# Substitutions in an antibody Fv against a YopX protein domain-containing protein

Target, a bacterial YopX protein domain-containing protein: MEKIIKHSGEKFKIRHYFDADVKKSIVDPDTGEIYERRLGDIEGIEIYSSTGELLGSFDYVDFENNKLIKKVIGQIY

Starting Fv, with heavy (HC) and light (LC) chains each numbered sequentially: VH: EVQLVQSGAEVKKPGESLKISCKGSGYTFTDSRIGWVRQMPGKGLEWMGFIRPKDDRINYAPSFQGQVTISADKSISTAYLQWSSLKASDTAMYYCARRGSGEDDTLKESWGQGTLVTVSS VL: DIQMTQSPSSLSASVGDRVTITCRASQSILVLLAWYQQKPGKAPKLLIYAADDLQSGVPSRFSGSGSGTDFTLTISSLQPEDFATYYCQQFLSLPLTFGQGTKVEIK

Here is the predicted structure of the unmutated complex.
Amino acid sequence: MEKIIKHSGEKFKIRHYFDADVKKSIVDPDTGEIYERRLGDIEGIEIYSSTGELLGSFDYVDFENNKLIKKVIGQIY
Amino acid sequence: EVQLVQSGAEVKKPGESLKISCKGSGYTFTDSRIGWVRQMPGKGLEWMGFIRPKDDRINYAPSFQGQVTISADKSISTAYLQWSSLKASDTAMYYCARRGSGEDDTLKESWGQGTLVTVSS
Amino acid sequence: DIQMTQSPSSLSASVGDRVTITCRASQSILVLLAWYQQKPGKAPKLLIYAADDLQSGVPSRFSGSGSGTDFTLTISSLQPEDFATYYCQQFLSLPLTFGQGTKVEIK
Repeated sequence: MEKIIKHSGEKFKIRHYFDADVKKSIVDPDTGEIYERRLGDIEGIEIYSSTGELLGSFDYVDFENNKLIKKVIGQIY
Repeated sequence: EVQLVQSGAEVKKPGESLKISCKGSGYTFTDSRIGWVRQMPGKGLEWMGFIRPKDDRINYAPSFQGQVTISADKSISTAYLQWSSLKASDTAMYYCARRGSGEDDTLKESWGQGTLVTVSS
Repeated sequence: DIQMTQSPSSLSASVGDRVTITCRASQSILVLLAWYQQKPGKAPKLLIYAADDLQSGVPSRFSGSGSGTDFTLTISSLQPEDFATYYCQQFLSLPLTFGQGTKVEIK
């Protein structure tokens, strides 16, 4: 699911995404070794520039929260 | 009015199982994720994970993966946190919390009153 | 994981004092930070959302500022009911993480 948000005269594409069985690399603070840890399912948003460049992915920003999304865009644009 | 009402305090022994509940009311239960937060005595807040009741999608914080089970029963608007075998180190206050979904100023955050779990020999 | 470090761990102040509490993230979290107040025996209460958005019903003496890695919660004139522990929480990425807390005591 996608939508367009305008900010400062520019258009940004917001993509609602779902990633199943997400894993994250974790560094053991004692040994420095890298482990893979299963985080489970992640649902969030991706923000794309007007030229299609991925600007960021956000794991806990609701697709419906336009006020927050605009505030985030203001920080990365 | 949105409310999250948790089950009552529990006194358990190591090795026992436990399932505590968080019942939501005043909103469409399937519209929001329900998160769980642990607070050990005298300590800070720790995010444990959440469930999305709409489709039972679950995310655990790494340190809680495999240590607890998060679940929900949407027919009764209730989320659960469950242990198969309690340890003394599970002694803590457990909160459920919901951050409302919606546009702009309709964002509201509700917390349950907490469930004190005491695990002692 | 994103670590959140609060400073100070505790403080004592007089009624009417200006109090500042800082929170530092281990990497940029943009503005994706919340501030909570917790009184003994009670659930946390959301004060500030997205770094500087004051929640409805929260007294205007509370304000938030910052972006990126450095954030500040300010109480412009400390009141007796502000005795509590304050937590920041990042919500850029999972797992969500809290700062260790700042206990505010009234002299």

All structures and outcomes here are computed predictions, and none was tested experimentally.

## HC CDR2 and the target's Asp41 and Glu43

The first candidate carried HC D56S+I58N. HC Asp56 had no stable contact, while HC Ile58 formed a backbone-to-backbone hydrogen bond with target Asp41. Predicted binding was improved, and this became the parent sequence. HC Asn58 kept that bond and added another to Asp41, a plausible source of the gain, although removing a negative charge at HC 56 may also have helped.

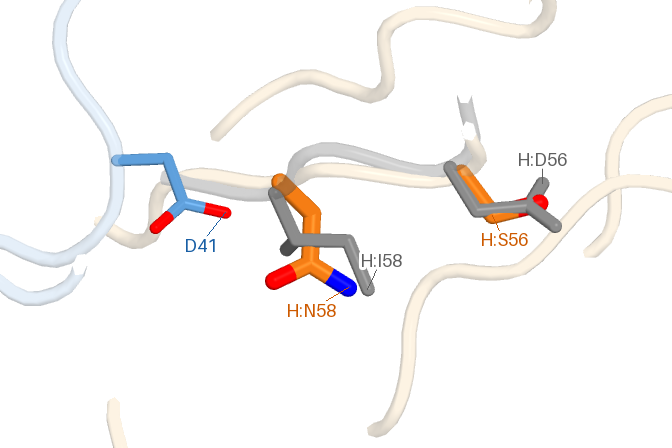
HC I58N+D56S near target Asp41, with old side chains in gray, new ones in orange and target residues in blue. Each close-up shows one of several predicted models, with close polar atoms joined by dashes; the text counts only contacts that most of the models share.

Next came HC R52Y+N58T+T106V with LC L92N. HC Arg52 had packed against target Phe18 and formed a salt bridge with Glu43, HC Asn58 had bonded to Asp41, and HC Thr106 had no stable contact. LC Leu92 had rested on target Phe58 and paired backbones with Asp59. The candidate was a poorer predicted binder. HC Tyr52 lay against target Ile42, HC 58 and 59 lost their Asp41 bonds, and LC Asn92 only grazed its partners. Any of these changes could have contributed.

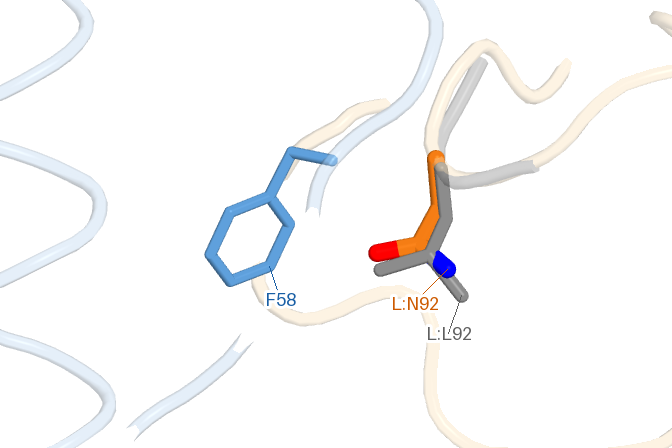
LC L92N beside target Phe58, with the old binder overlaid on the new pose.

HC R52N+N58K replaced the same Glu43-pairing arginine and Asp41-bonding asparagine. Predicted binding was essentially unchanged, and the parent sequence stayed. HC Asn52 hydrogen-bonded to target Glu43, and HC Lys58 kept both Asp41 bonds. A neutral donor could apparently stand in for the salt bridge here, and bonds made through the backbone could survive a new side chain.

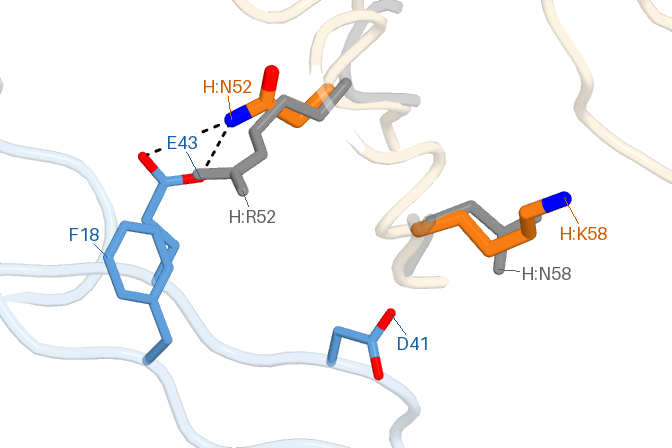
HC R52N+N58K with target Phe18, Asp41 and Glu43.

## Both chains around the target's Tyr60

LC Y49N+L96N changed residues that had packed against target Leu68 and Tyr60, respectively. Predicted affinity decreased sharply. No reliable binding arrangement emerged, so there were no new contacts to inspect. Small polar amides were probably poor replacements for side chains covering hydrophobic surface.

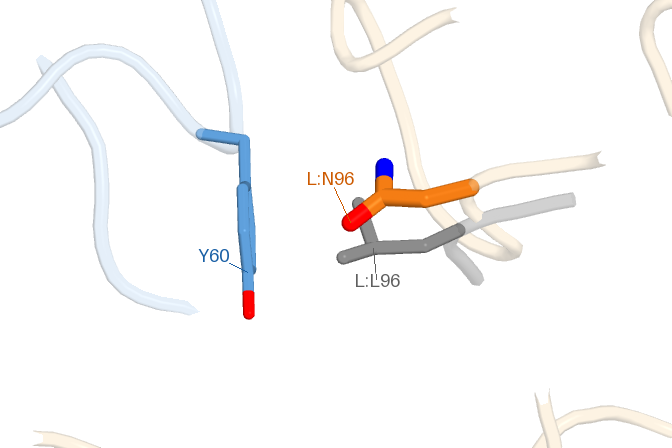
LC L96N and target Tyr60.

Another candidate combined HC N58R+E103D with LC V31K+L94T. Besides the Asp41 bonds of HC Asn58, this involved HC Glu103, bonded to the backbone of target Lys67; LC Val31, against target Lys71 and Gln75; and LC Leu94, against target Ile42, Asp59 and Tyr60. It scored far below the parent sequence in predicted binding and could not be placed with confidence. Putting a lysine beside Lys71 and shrinking LC Leu94 were both plausible causes.

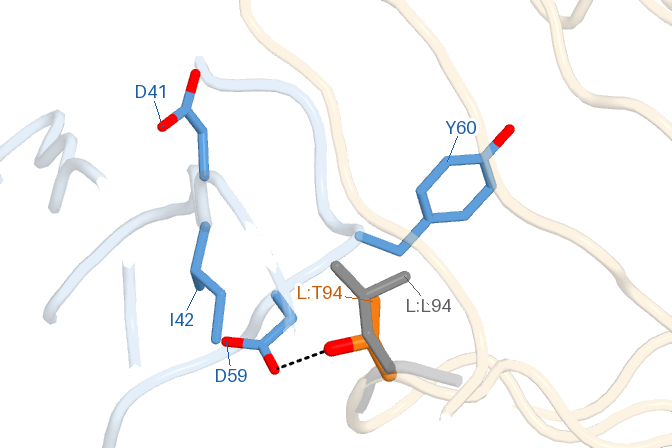
LC L94T with target Asp41, Ile42, Asp59 and Tyr60.

HC R33I+R57G removed two arginines. HC Arg33 had touched target Tyr60 and bonded to the Glu43 backbone, while HC Arg57 had lain against Phe18 and Asp41. Predicted affinity increased, making this the parent sequence. The new residues made little contact, but HC Arg99 gained a bond to the target's Tyr60 backbone and packing against Asp62. Relieving a crowd of positive side chains may have let it settle there.

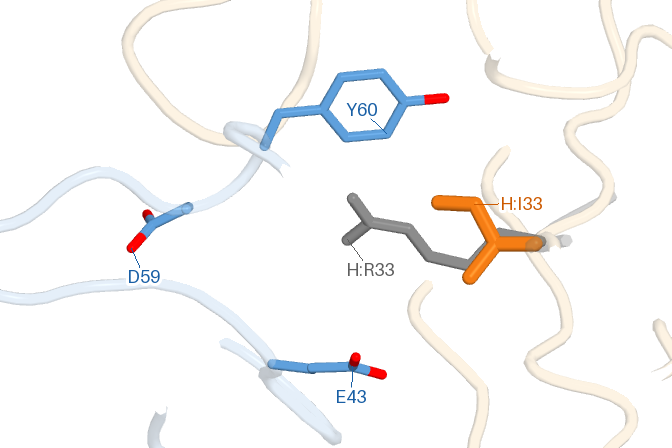
HC R33I with target Glu43, Asp59 and Tyr60.

HC I33E+G102A+E103Q was paired with LC F91Y. HC Ile33 had grazed target Tyr60, HC Gly102 had bonded through its backbone to Asp62, and HC Glu103 had brushed Glu64, Asn66 and Lys67. LC Phe91 had packed against Tyr60. The set was predicted to be strongly deleterious, and its placement was unreliable. A glutamate near the target's acidic loop, or an extra hydroxyl beside Tyr60, might have been responsible.

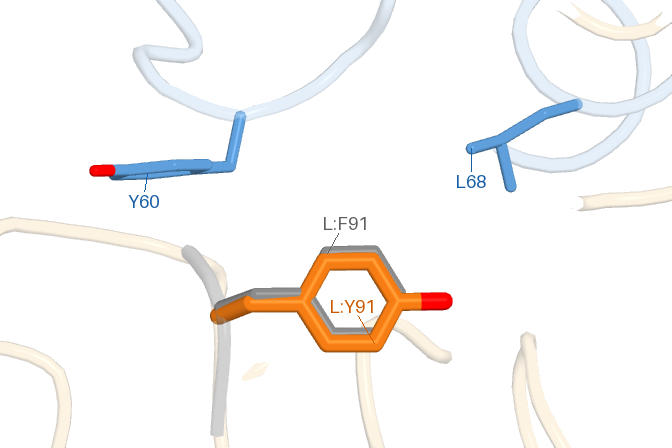
LC F91Y with target Tyr60 and Leu68.

HC N59R came with LC S93G. HC Asn59 had hydrogen-bonded to the backbones of target Leu39 and Asp41, and LC Ser93 had only skimmed target Asp59. Predicted binding was greatly reduced. HC Arg59 lay against Asp41 and LC Gly93 lost contact. Despite gains elsewhere, HC Asn58 lost its backbone pairing, and HC Trp47 and Arg99 each lost an interaction with target Tyr60. The arginine may have been too bulky to sit against the strand.

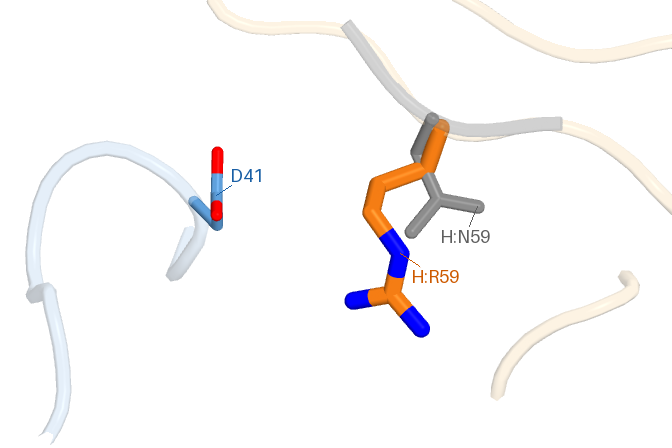
HC N59R beside target Asp41, with the old binder overlaid on the new pose.

In HC R52K+G100K with LC Y49L+L94I, the outgoing residues were HC Arg52, paired with target Glu43; HC Gly100, just touching Asp62; LC Tyr49, on Leu68; and LC Leu94, on Asp59. This was a much poorer predicted binder. HC Lys100 gained a salt bridge to target Glu64, and LC Ile94 stayed on Asp59. However, HC Lys52 made no salt bridge, LC Leu49 left Leu68, and HC Asn58 lost both Asp41 bonds. The new ion pair apparently could not offset these losses.

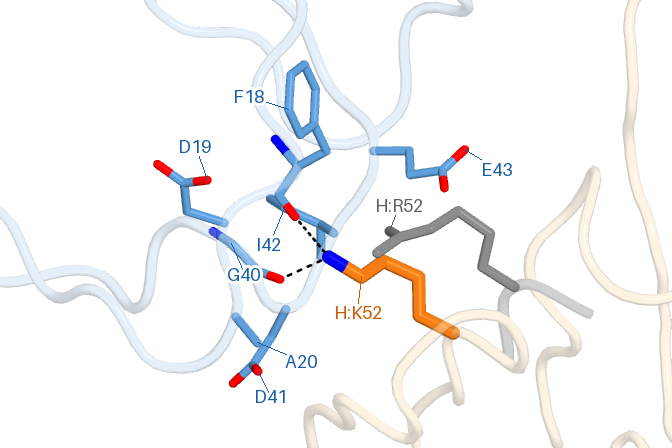
HC R52K with target Phe18, Gly40, Asp41, Ile42 and Glu43 among the residues drawn.

HC N58R with LC F91L altered the Asp41-bonding asparagine and a ring packed against target Tyr60. Predicted affinity decreased. HC Arg58 kept only the backbone pairing, and LC Leu91 still touched Tyr60. Either the missing bond or the loss of aromatic packing could account for the drop.

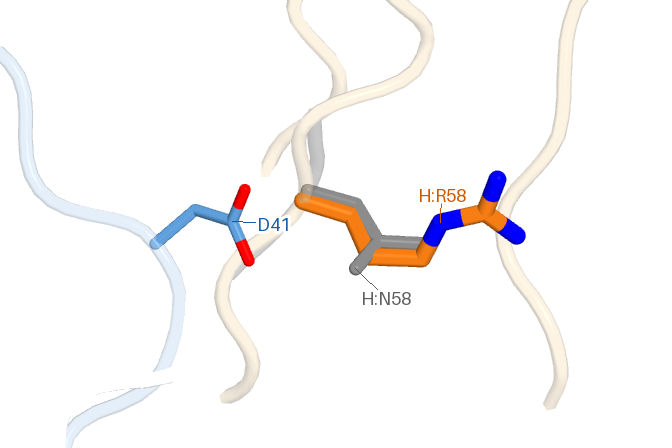
HC N58R and target Asp41.

## HC CDR3 and the target's Asp62 to Lys67

HC R99W+E103F introduced two aromatics. HC Arg99 had engaged target Tyr60 and Asp62, while HC Glu103 had lightly touched Glu64, Asn66 and Lys67. Predicted binding fell steeply, and the model found no dependable arrangement. Large hydrophobic rings were probably ill suited to this polar stretch.

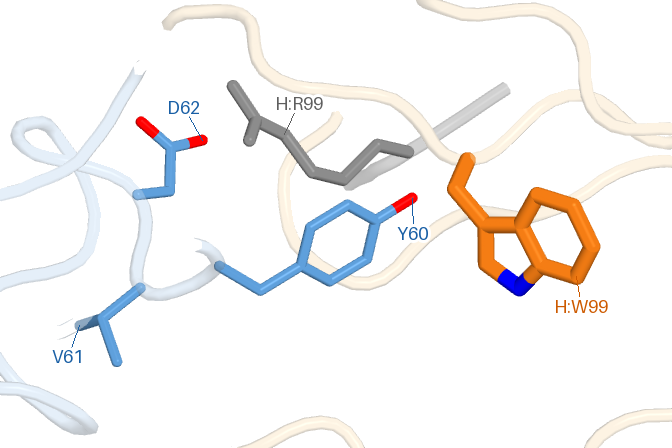
HC R99W with target Tyr60, Val61 and Asp62.

HC G57R+E103D was combined with LC V31L+F91L. HC Gly57 had grazed target Asp41 and HC Glu103 the same polar stretch, while LC Val31 had rested on Lys71 and Gln75, and LC Phe91 on Tyr60. The candidate scored below the parent sequence in predicted binding. HC Arg57 regained its old contacts, HC Asp103 packed against target Asn65, Asn66 and Lys67, and LC Leu31 kept its partners. LC Leu91 hardly reached Tyr60, and its presence in a second poorer candidate suggested that the ring mattered.

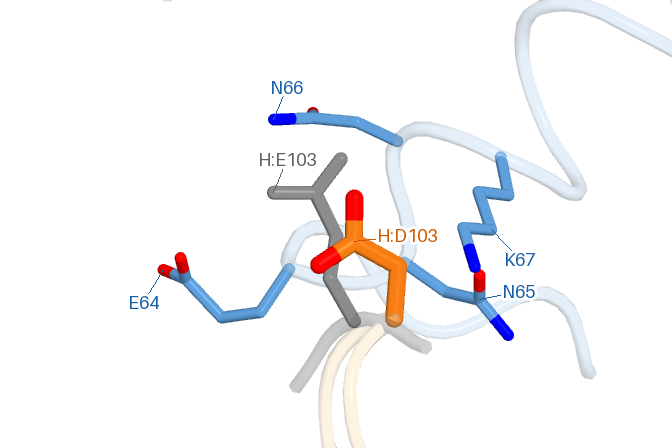
HC E103D with target Glu64, Asn65, Asn66 and Lys67.

## The target's strands and adjoining helices

HC F50N with LC L92I replaced a ring lightly touching target Asp41 and Tyr60, and a leucine contacting Phe58 and Asp59. The pair was predicted to be deleterious. LC Ile92 preserved the leucine's contacts, but HC Asn50 only brushed Tyr60, and HC Trp47, Arg52 and Asn58 each lost an interaction. HC Phe50 may have supported its neighbors more than its own contacts implied.

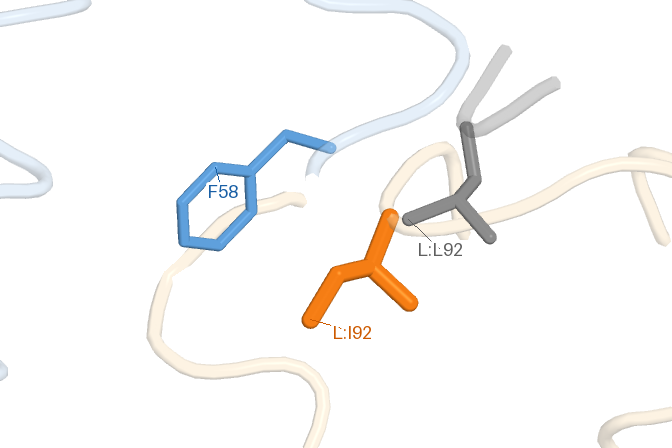
LC L92I and target Phe58.

HC R52Y+G100Y with LC Y49P+L92I changed the residues contacting target Glu43, Asp62, Leu68 and Phe58, respectively. Predicted binding was reduced. The Fv shifted, gaining contacts with target Asn65 but losing the HC bonds from Asn58 to Asp41 and from Asn59 to Leu39. HC Tyr52 only skimmed target Phe18, HC Tyr100 and LC Pro49 had no stable partners, and LC Ile92 held its contacts. Pulling away from the strand was the likely cost.

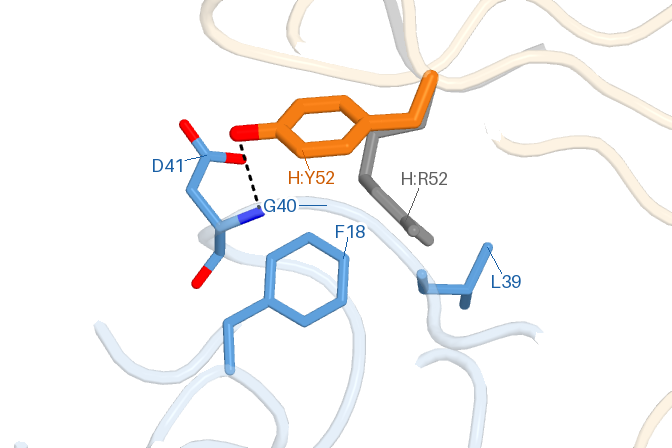
HC R52Y with target Phe18, Leu39, Gly40 and Asp41, with the old binder overlaid on the new pose.

HC I33R+N59A+R99D came with LC L92N. HC Ile33 had grazed target Tyr60, HC Asn59 had bonded to Leu39 and Asp41, HC Arg99 had engaged Tyr60 and Asp62, and LC Leu92 had contacted Phe58 and Asp59. Predicted binding was improved, and the candidate became the parent sequence.

HC Arg33 and Asp99 both packed against and hydrogen-bonded to target Tyr60, and Arg33 formed a salt bridge with Asp62. With one arginine instead of two at these positions, charge crowding was presumably still avoided. HC Ala59 and LC Asn92 made only light contact, but HC Asn58 gained bonds to target Arg38 and HC Arg52 to the Asp41 backbone, perhaps because alanine left more room. No substitution could be credited alone.

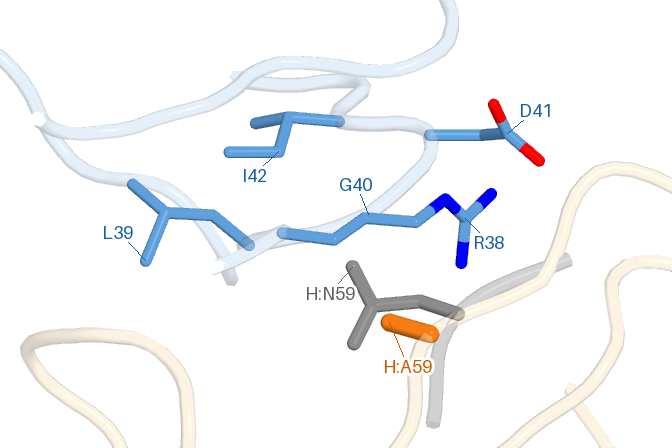
HC N59A along target Arg38, Leu39, Gly40, Asp41 and Ile42.

HC R33Y+N58R+G102S was joined by LC N92L. HC Arg33 had held target Tyr60 and Asp62, and HC Asn58 had held Arg38 and Asp41. HC Gly102 had brushed target Glu64 and Asn65, and LC Asn92 had brushed Phe58 and Asp59. Predicted affinity decreased markedly. LC Leu92 recovered its contacts, HC Ser102 grazed Asn65, and HC Tyr33 touched Tyr60 and bonded to Glu43. The Asp62 salt bridge and the Arg38 bonds disappeared, which probably mattered more.

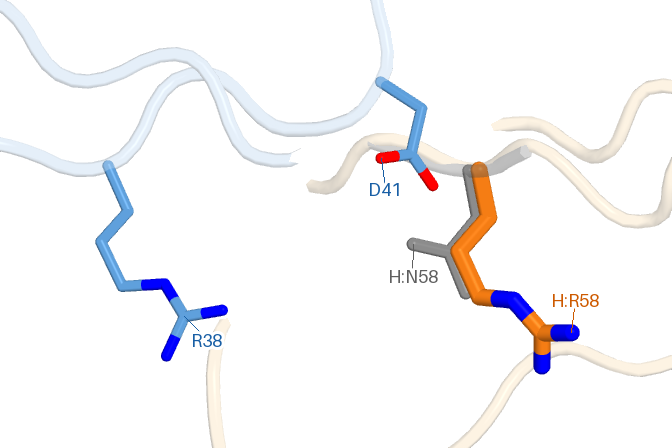
HC N58R with target Arg38 and Asp41.

HC A59M+D105Y was tried with LC V31A+L32Y. HC Ala59 had skimmed target Arg38 through Asp41, and HC Asp105 had formed a salt bridge with Lys67. LC Val31 had touched target Lys71 and Gln75, while LC Leu32 had nestled among Phe58, Val61, Leu68 and Val72. The result was a far poorer predicted binder with no trustworthy placement. Overfilling the space at LC 32 or HC 59, or losing the salt bridge, could each explain it.

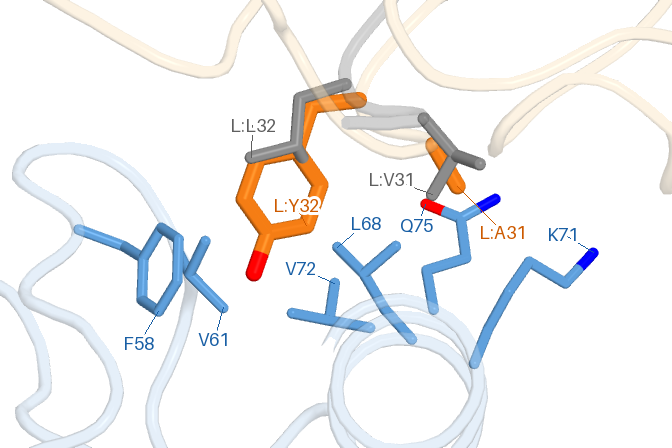
LC V31A+L32Y with target Phe58, Val61, Leu68, Lys71, Val72 and Gln75.

HC K54N+N58Q replaced a lysine paired with target Glu43 and the asparagine bonded to Arg38 and Asp41. Predicted binding was reduced. HC Asn54 had no stable contact, and HC Gln58 kept the Asp41 bonds but lost Arg38. The missing charge and the longer amide may both have contributed.

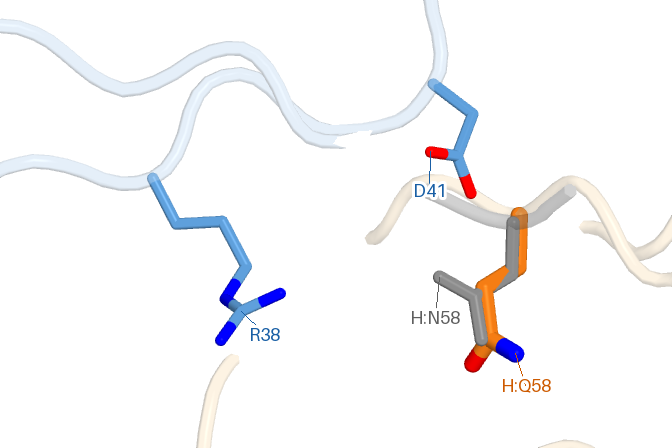
HC N58Q with target Arg38 and Asp41.

## What this target wants from a binder

The best design carried HC D56S+R57G+I58N+N59A+R99D and LC L92N, with HC 33 back to arginine. Its modelled interface was confident, and it scored far above the starting Fv in predicted binding.

Best design: VH: EVQLVQSGAEVKKPGESLKISCKGSGYTFTDSRIGWVRQMPGKGLEWMGFIRPKDSGNAYAPSFQGQVTISADKSISTAYLQWSSLKASDTAMYYCARDGSGEDDTLKESWGQGTLVTVSS VL: DIQMTQSPSSLSASVGDRVTITCRASQSILVLLAWYQQKPGKAPKLLIYAADDLQSGVPSRFSGSGSGTDFTLTISSLQPEDFATYYCQQFNSLPLTFGQGTKVEIK

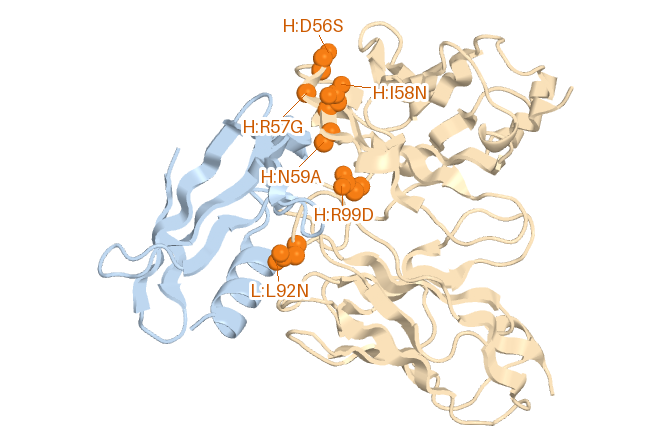
The final complex, with the target in pale blue, the binder in pale orange and side chains that differ from the start as orange spheres.

The predictions favored enclosing target Tyr60 with hydrophobic side chains (HC Phe50 and LC Phe91, Leu94 and Leu96) and hydrogen-bonding partners (HC Arg33, which also reached Asp62, and HC Asp99). Along the target's Arg38 to Glu43 stretch, they favored asparagine at HC 58, small residues at HC 57 and 59, and positive charges at HC 52 and 54, although asparagine at 52 was tolerated in one pairing.

On the helical side, the best model used LC Leu30, Val31, Leu32 and Tyr49 to cover the surface around target Phe58, Leu68, Val72 and Gln75. Acidic residues met the target's lysines, with HC Asp105 at Lys67 and LC Asp52 and Asp53 at Lys71.

The predictions disfavored candidates with long side chains at HC 59, new aromatics in HC CDR3, or replacements for LC Tyr49, Phe91, Leu94 or Leu96. Because every candidate combined substitutions, these preferences remained inferences from groups of changes.